Interviewer: The target is a sensory transduction regulator from Alphaproteobacteria.

Target sequence: MELLAQEAVLSDNPLDLLEELVSANDWIHDRSSDSELVAQVSGQWCDYHICSVWQSDLGAMYISCQLDVRVPAAKRAAVHELLALANERLWLGHFDLASEEGALVFRHTIPLRGARGIAVEQLEDTVDTALLECDRVYPALQMVIWGNQPVGEAIAAAMMDTVGEA

Starting binder: MSRRSRYTLEQLIEIFRLLIKAFKDNGIPTDKIDGDKYGVVLDDDFNVLKATKEGLAELIRFAFKYQRDYFQ

Predicted structure:
């Protein structure tokens, strides 16, 4: 008698769990390879493109969420300032501006070496945070790029009601 | 993962006010901003007189897309 090696614990690829999660949410997605999954998510203000890569040589899961915006060269310094302030408040992940392309991306890497796989709650927290924070930053981003708003005023108007002095 | 608005109505009104200002400052036509399609009542200056959170959020979402498309 042979044992079937189909237990969830035997999956060493965390993209399998991510694929279950995006499927459960009915997101359009494509498992483009064993090491890559992409998904499109309709966010509060725009569509987001999630890309996740299993970096098996590092034992780490990379997750990115790209906002539907292209930052003009003239506004990249102001956007860098906005992202620096937005990143201070994040409990995980960070926003990057890919300055050559003007693309704005939320990124996080989950190291799993020495772990027995990824917990569903860990993955859910990561994806939920990426989507929530992209929703939160998007109006401030638009105010800085097209509205000529100073970064501090954009944050105050769009990202928080009453932060108060921290 | 729910796609529900996480904003108060007051936050949405302020976002909308600044978005309209950005349209005017950049010369983007405001005639495409049709509150009636979203159950949002606007005066002639685009002040929000009545709205649900969901309606105003969808109007704002439309306006963001229109702005992105305008500058492409």
């Amino acid at each position: 008698m042979e044992l079937l090696a189909q237990e969830a614990v035997l999956s060493d690829n965390p993209l399998d769990l991510l694929e279950e999660l995006v499927s459960a949410n009915d997101w359009i997605h494509d498992r483009s390879s064993d090491s890559e999954l992409v998904a499109q998510v309709s966010g509060q203000w725009c569509d987001y493109h999630i890309c996740s890569v299993w970096q098996s040589d590092l034992g780490a899961m990379y997750i990115s969420c790209q906002l539907d915006v292209r930052v003009p060269a003239a506004k990249r310094a102001a956007v860098h300032e906005l992202l620096a302030l937005a990143n201070e408040r994040l409990w995980l992940g960070h926003f990057d501006l890919a300055s050559e392309e003007g693309a704005l991306v939320f990124r996080h890497t989950i190291p799993l070496r020495g772990a027995r796989g990824i917990a569903v709650e860990q993955l859910e927290d990561t994806v939920d945070t990426a989507l929530l924070e992209c929703d939160r930053v998007y109006p401030a981003l638009q105010m800085v790029i097209w509205g000529n708003q100073p970064v501090g005023e954009a944050i105050a108007a769009a990202m928080m009601d009453t932060v108060g002095e921290a | 993962m729910s796609r529900r608005s996480r904003y108060t109505l007051e936050q949405l009104i302020e976002i909308f006010r600044l978005l309209i200002k950005a349209f005017k400052d950049n010369g983007i036509p405001t005639d495409k901003i049709d509150g009636d399609k979203y159950g949002v009542v606007l005066d002639d200056d685009f002040n929000v007189l009545k709205a649900t959170k969901e309606g105003l959020a969808e109007l704002i979402r439309f306006a963001f897309k229109y702005q992105r498309d305008y500058f492409q």

Designer: All structures and binding effects here come from computation, not measurement.

Interviewer: The first design changes the binder's Arg6 to Leu and Gln67 to Leu. What do the original residues touch?

Designer: Arg6 rests against the target's Leu132, while Gln67 hydrogen-bonds to Gln142 and lies against Trp146. The pair is predicted to weaken binding. Leu6 finds no lasting contact, and Leu67 keeps Trp146 but cannot form the hydrogen bond. Either loss could be responsible.

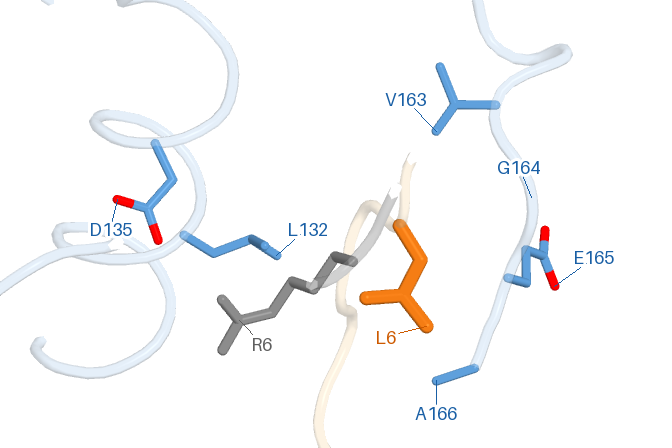
Arg6 to Leu near the target's Leu132 and Asp135, with the old side chain gray, the new one orange and target residues blue. The close-ups each come from a single predicted structure, whose polar contacts are dashed; the text follows the consensus of the predictions, so the two can differ.

Interviewer: What about Arg6 to Ile alone, at that same loop position beside the target's Leu132?

Designer: Predicted binding stays about the same. Ile6 meets the target's Leu132 and Arg136, and the binder's Tyr7 gains a hydrogen bond to the backbone of Ala158. Arginine's charge seems dispensable here.

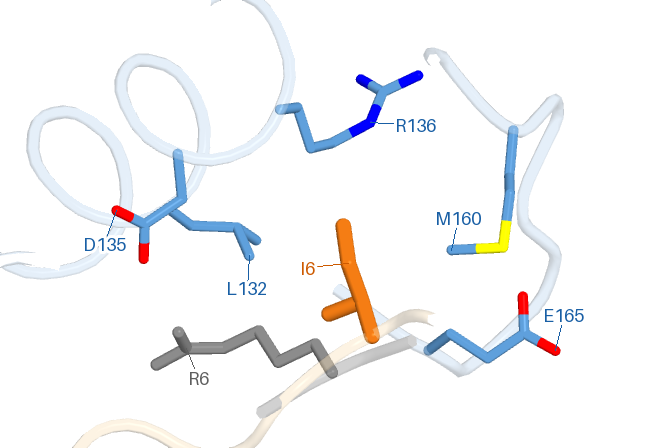
Arg6 to Ile, with the target's Leu132, Asp135 and Arg136.

Interviewer: And Tyr7 to Gln, next along the binder's loop?

Designer: Tyr7 lies against the target's Trp45 and hydrogen-bonds to it and to the backbone of Asp135. The substitution is predicted to strengthen binding, so this design becomes the parent sequence. Gln7 trades those contacts for a hydrogen bond to the target's Gln44. A slimmer polar side chain may suit this spot better than a ring.

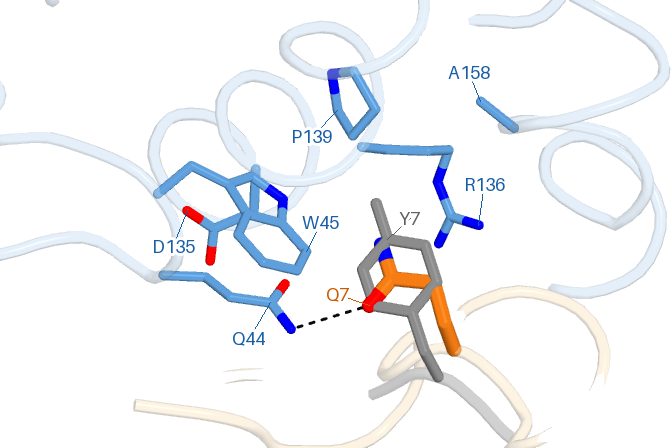
Tyr7 to Gln, with the target's Gln44, Trp45 and Asp135.

Interviewer: Next come Met1 to Trp and Phe71 to Leu, at opposite ends of the binder.

Designer: Met1 now only grazes the target's Asp128, and Phe71 sits against Trp146. There is little predicted change in binding. Trp1 reaches the target's Asn25, Trp27 and Asp128, and Leu71 holds on to Trp146, while the binder's Gln67 loses its bond to Gln142. The added contact brings no net benefit.

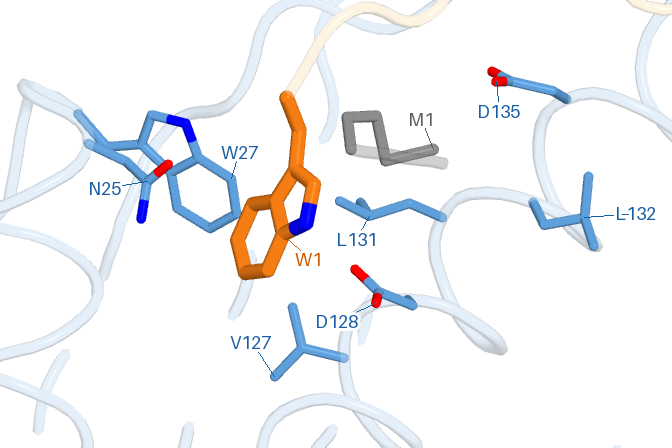
Met1 to Trp, with the target's Asn25, Trp27 and Asp128.

Interviewer: How do Arg6 to Thr and Glu14 to Val fare?

Designer: In this parent, Arg6 just brushes the target's Asp135, and Glu14, in the binder's first helix, brushes Ala157. Together they leave predicted binding essentially unchanged. Thr6 settles against the target's Leu132 and Val14 against Ala157, but these small contacts apparently add little.

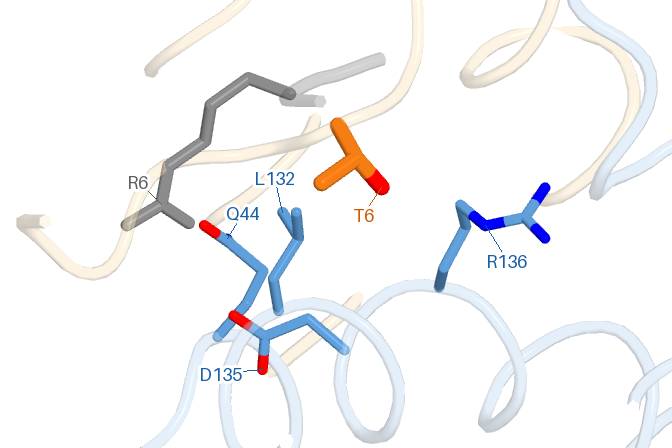
Arg6 to Thr, with the target's Leu132, Asp135 and Arg136.

Interviewer: In the binder's second helix, what happens with Arg61 to Trp and Arg68 to Lys?

Designer: Arg61 hydrogen-bonds to the target's Ser42 and the backbones of Gly43 and Gln44, lies along Gln44 and Trp45, and forms a salt bridge with Asp47. Arg68 pairs with the target's Asp68 and hydrogen-bonds to Tyr138 and the Trp45 backbone. Replacing both is predicted to weaken binding. The binder moves, Trp61 retains only Trp45, and Lys68 hardly reaches Asp68. Losing the polar contacts probably matters, though the two substitutions cannot be separated.

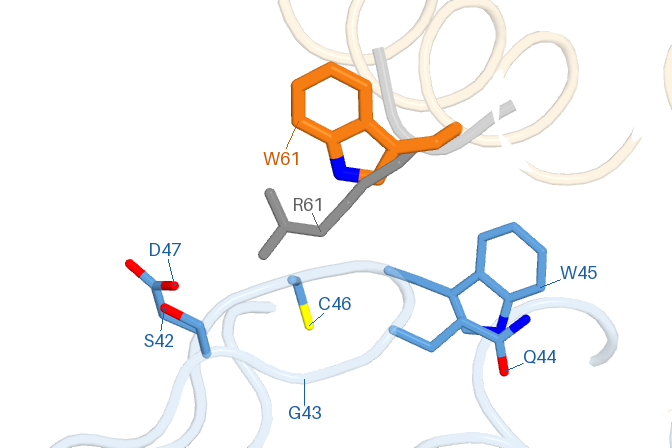
Arg61 to Trp, with the target's Ser42, Gln44, Trp45 and Asp47.

Interviewer: What about Phe64 to Val, between those arginines?

Designer: The binder's Phe64 nestles among the target's Trp45, Tyr138, Pro139 and Gln142. Valine is predicted to weaken binding greatly, and the binder can no longer be placed on the target with confidence. Valine is probably too short to fill this largely hydrophobic pocket, and it also favors helices less.

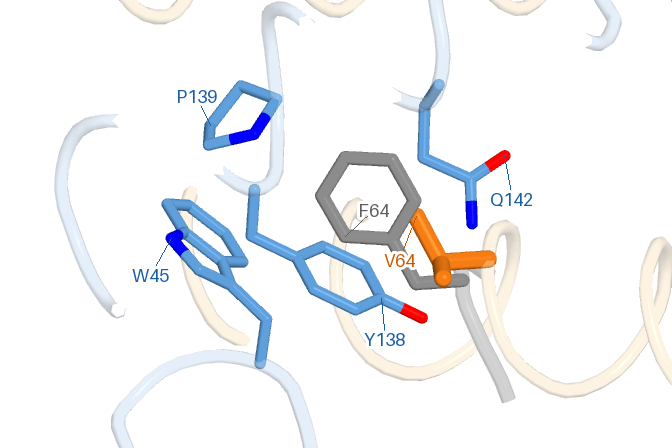
Phe64 to Val, with the target's Trp45, Tyr138, Pro139 and Gln142.

Interviewer: Suppose Gln7 to Trp is combined with Gln67 to Leu.

Designer: These binder glutamines hydrogen-bond to the target's Gln44 and Gln142, respectively, and Gln67 also touches Trp146. The prediction is weaker binding. Trp7 spreads over the target's Trp45, Arg136 and Pro139, and Leu67 stays against Trp146, but both hydrogen bonds are gone. The extra nonpolar contact does not appear to compensate.

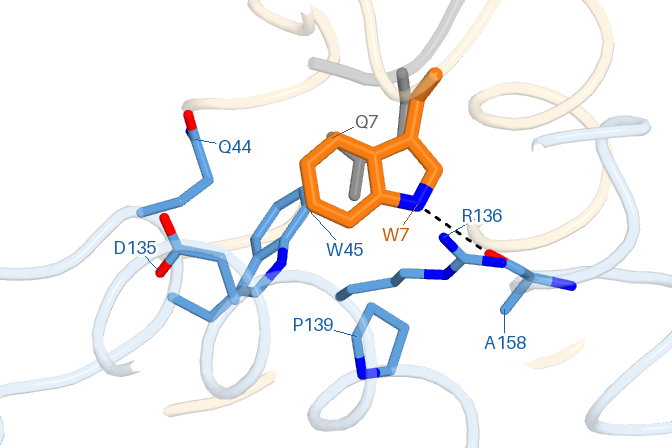
Gln7 to Trp, with the target's Gln44, Trp45, Arg136 and Pro139.

Interviewer: And Arg61 to Thr alone, where the arginine reaches the target's Ser42 through Trp45, plus Asp47?

Designer: That is predicted to weaken binding sharply. Thr61 only skims the target's Gln44 and Trp45. The binder shifts, and its Arg68 loses both Asp68 and Tyr138. New contacts from the binder's Arg6 to Asp135 and Ala22 to Gly147 do not make up for this. Arg61 probably helps hold the whole helix in position.

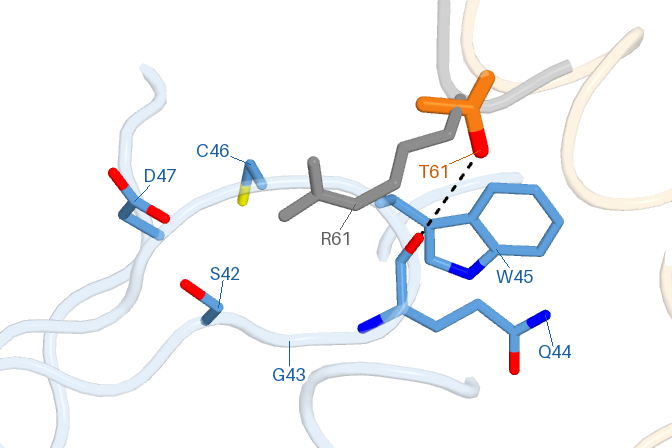
Arg61 to Thr, with the target's Ser42, Gln44, Trp45 and Asp47.

Interviewer: What of Glu14 to Gln with Arg61 to Lys, which keeps the positive charge at 61?

Designer: Glu14 lightly touches the target's Ala157, and Arg61 has its network around Gln44. This design is also predicted to weaken binding. Gln14 behaves much like glutamate, but Lys61 keeps only Trp45, the binder moves, and its Arg68 loses the bond to Tyr138. Charge alone seems insufficient, perhaps because arginine's broad guanidinium group can bond in several directions at once.

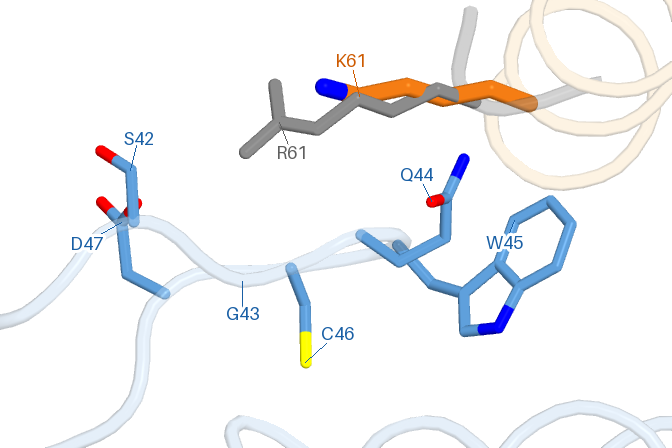
Arg61 to Lys, with the target's Ser42, Gly43, Gln44 and Trp45.

Interviewer: Now take Asn26 to Phe and Arg68 to Tyr.

Designer: The binder's Asn26 hydrogen-bonds to the backbone of the target's Trp146, and Arg68 engages Asp68, Tyr138 and the Trp45 backbone. Binding is predicted to weaken. Phe26 lies against the target's Gly147 and Asn148, Tyr68 only grazes Trp146, and the binder's Gln67 loses its bond to Gln142. Neither ring replaces the polar contacts, so both may contribute.

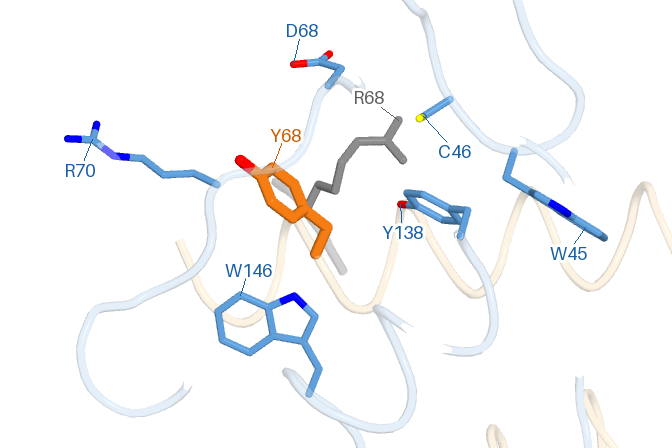
Arg68 to Tyr, with the target's Trp45, Asp68, Tyr138 and Trp146.

Interviewer: What comes of Ser5 to Asp and Ala22 to Pro?

Designer: Ser5 has no persistent target contact, and Ala22, in the binder's first helix, just reaches the target's Trp146 and Gly147. Predicted binding weakens greatly. Asp5 still finds no partner. Pro22 sits closer against Trp146 and Gly147, but the binder shifts, its Ile15 leaving Met143 and its Gln67 losing the bond to Gln142. Proline is the likelier cause because it disrupts helical backbone bonding, though it is not tested alone.

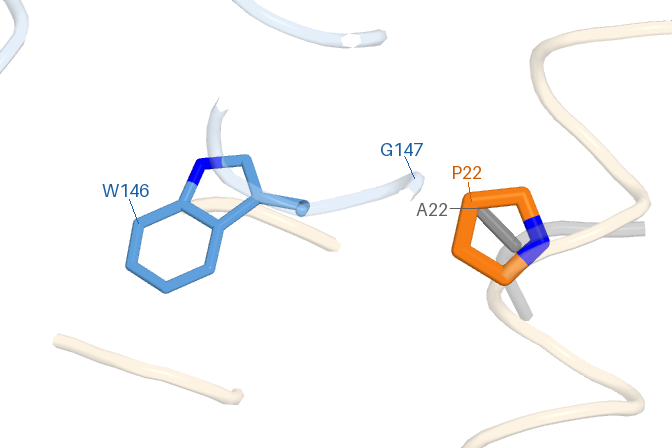
Ala22 to Pro, with the target's Trp146 and Gly147.

Interviewer: And Asn26 to Ser, at the hydrogen bond to the target's Trp146 backbone?

Designer: This substitution is predicted to weaken binding. Ser26 makes only glancing contact with Trp146, and the bond from the binder's Gln67 to Gln142 disappears too. Serine is polar but probably too short to span the gap.

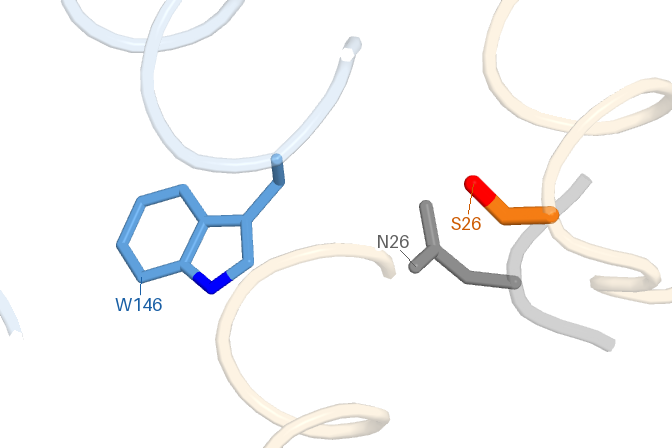
Asn26 to Ser, with the target's Trp146.

Interviewer: How about Gln11 to Glu with Arg61 to Ile?

Designer: Gln11, in the first helix, skims the target's Ala157, Ala158, Met160 and Asp161, while Arg61 bonds to the stretch from Ser42 to Gln44 and to Asp47. Weaker binding is predicted. Glu11 remains peripheral, and Ile61 keeps only Trp45. The binder repositions, its Leu18 and Lys21 reaching the target's Gln149, but its Gln67 and Arg68 lose their bonds to Gln142 and Tyr138. This resembles the other Arg61 replacements.

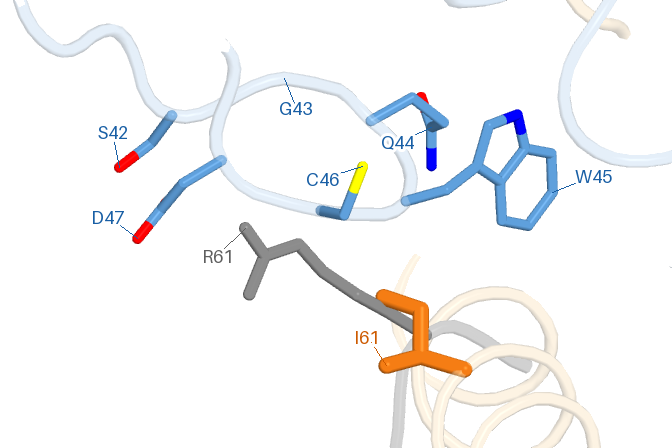
Arg61 to Ile, with the target's Ser42, Gln44, Trp45 and Asp47.

Interviewer: What if Arg6 to Ile and Phe71 to Leu are combined?

Designer: Arg6 is only brushing the target's Asp135, and Phe71 rests on Trp146. The combination is predicted to strengthen binding and becomes the parent sequence. Ile6 has no stable contact, and Leu71 stays on Trp146, so the contacts do not explain the gain. Each appeared earlier in a design with no clear predicted change, and neither can take the credit alone.

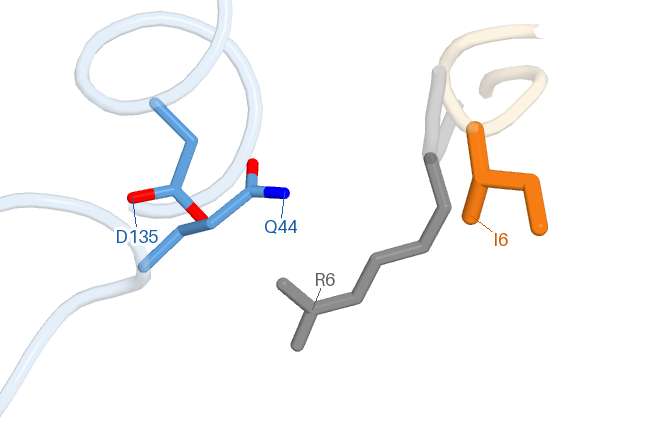
Arg6 to Ile, with the target's Gln44 and Asp135.

Interviewer: From there, consider Arg4 to Tyr and Arg61 to Met.

Designer: Arg4 has no regular partner. Arg61 still bonds to the target's Ser42, Gly43 and Gln44 and lies along Trp45, though without the Asp47 salt bridge. The pair is predicted to weaken binding. Tyr4 finds no partner either, Met61 keeps just Trp45, and the binder's Arg68 loses its bonds to Trp45 and Tyr138. Methionine is long and flexible but lacks arginine's hydrogen-bond donors, which likely matters.

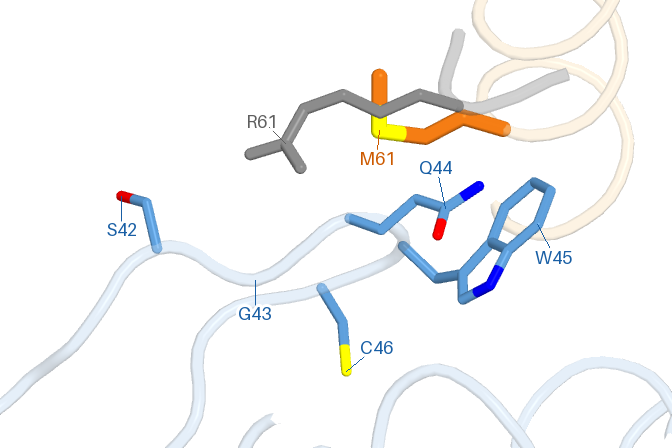
Arg61 to Met, with the target's Ser42, Gly43, Gln44 and Trp45.

Interviewer: And Arg3 to His with Ser5 to Thr, in the binder's opening loop?

Designer: Neither original residue touches the target consistently. These substitutions are predicted to strengthen binding, and both enter the parent sequence. His3 grazes the target's Ser42, Thr5 grazes Gln44, and the binder's Ile6 now rests against Asp135. The loop may sit better as a whole, though the individual contributions are unclear.

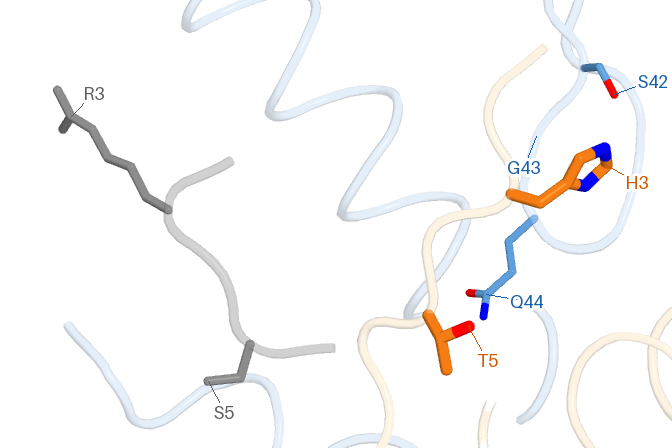
Arg3 to His and Ser5 to Thr near the target's Ser42, Gly43 and Gln44, with the old binder laid onto the new pose.

Interviewer: What happens with Gln7 to Tyr and Ile15 to Met?

Designer: Gln7 hydrogen-bonds to the target's Gln44, and Ile15, in the first helix, fits against Pro139, Met143 and Ala158. Binding is predicted to weaken substantially. Tyr7 contacts the target's Trp45 and bonds to the Ala158 backbone, while Met15 swaps Ala158 for Trp45. The binder's Ile6, Leu12 and Glu14 lose contact with Asp135, Trp45 and Ala157, respectively. The new side chains may crowd their neighbors, and the result fits the earlier preference for Gln7.

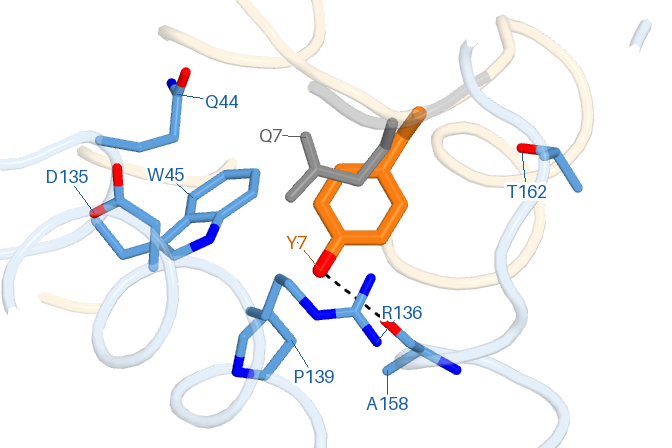
Gln7 to Tyr, with the target's Gln44, Trp45 and Ala158.

Interviewer: And Arg4 to Lys with Leu12 to Phe?

Designer: In this parent, Arg4 hydrogen-bonds through its backbone to the target's Gln44, and Leu12 rests against Trp45. The pair is predicted to weaken binding severely. Phe12 still meets Trp45, but the binder shifts. Lys4 only skims the target's Leu132 and Thr162, and the binder's Ile6 loses Leu132, Asp135 and Arg136, despite new contacts from Thr5 and Ala57. The larger ring may push the loop out of place, though Lys4 could contribute.

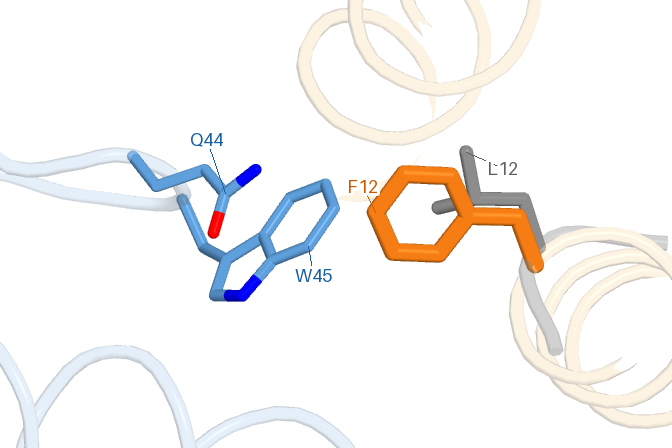
Leu12 to Phe, with the target's Gln44 and Trp45.

Interviewer: Which design is best overall?

Designer: The one carrying Arg3 to His, Ser5 to Thr, Arg6 to Ile, Tyr7 to Gln and Phe71 to Leu. It is predicted to bind far more strongly than the starting binder, with a confidently modelled interface.

Final binder: MSHRTIQTLEQLIEIFRLLIKAFKDNGIPTDKIDGDKYGVVLDDDFNVLKATKEGLAELIRFAFKYQRDYLQ

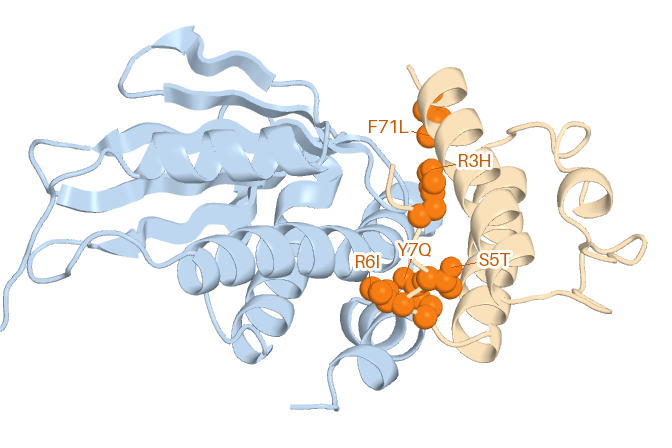
The whole final complex, with the target pale blue, the binder pale orange and the side chains that differ from the start as orange spheres.

Interviewer: So what does this target want from a binder?

Designer: The predictions favor a hydrophobic center with polar anchors around it. The binder's Phe64 fills the pocket formed by the target's Trp45, Tyr138, Pro139 and Gln142. Binder residues Leu12 and Ile60 cover Trp45, Ile15 and Leu18 cover Met143, and Gln67 and Leu71 meet Trp146.

Among the binder's polar residues, the predictions favor Arg61 for the target's Ser42 to Gln44, Gln7 for Gln44, and Asn26 for the Trp146 backbone. Arg68, facing the target's Asp68 and Tyr138, also looks worth keeping, although it is only changed alongside other residues. The binder's opening loop has more room for variation, with Ile6 ending up against the target's Leu132, Asp135 and Arg136.

They argue against shrinking Phe64 or Asn26, replacing Arg61 even with lysine, or putting a ring at position 7. On evidence from paired substitutions, they also disfavor Phe12, Met15, Pro22 and Leu67.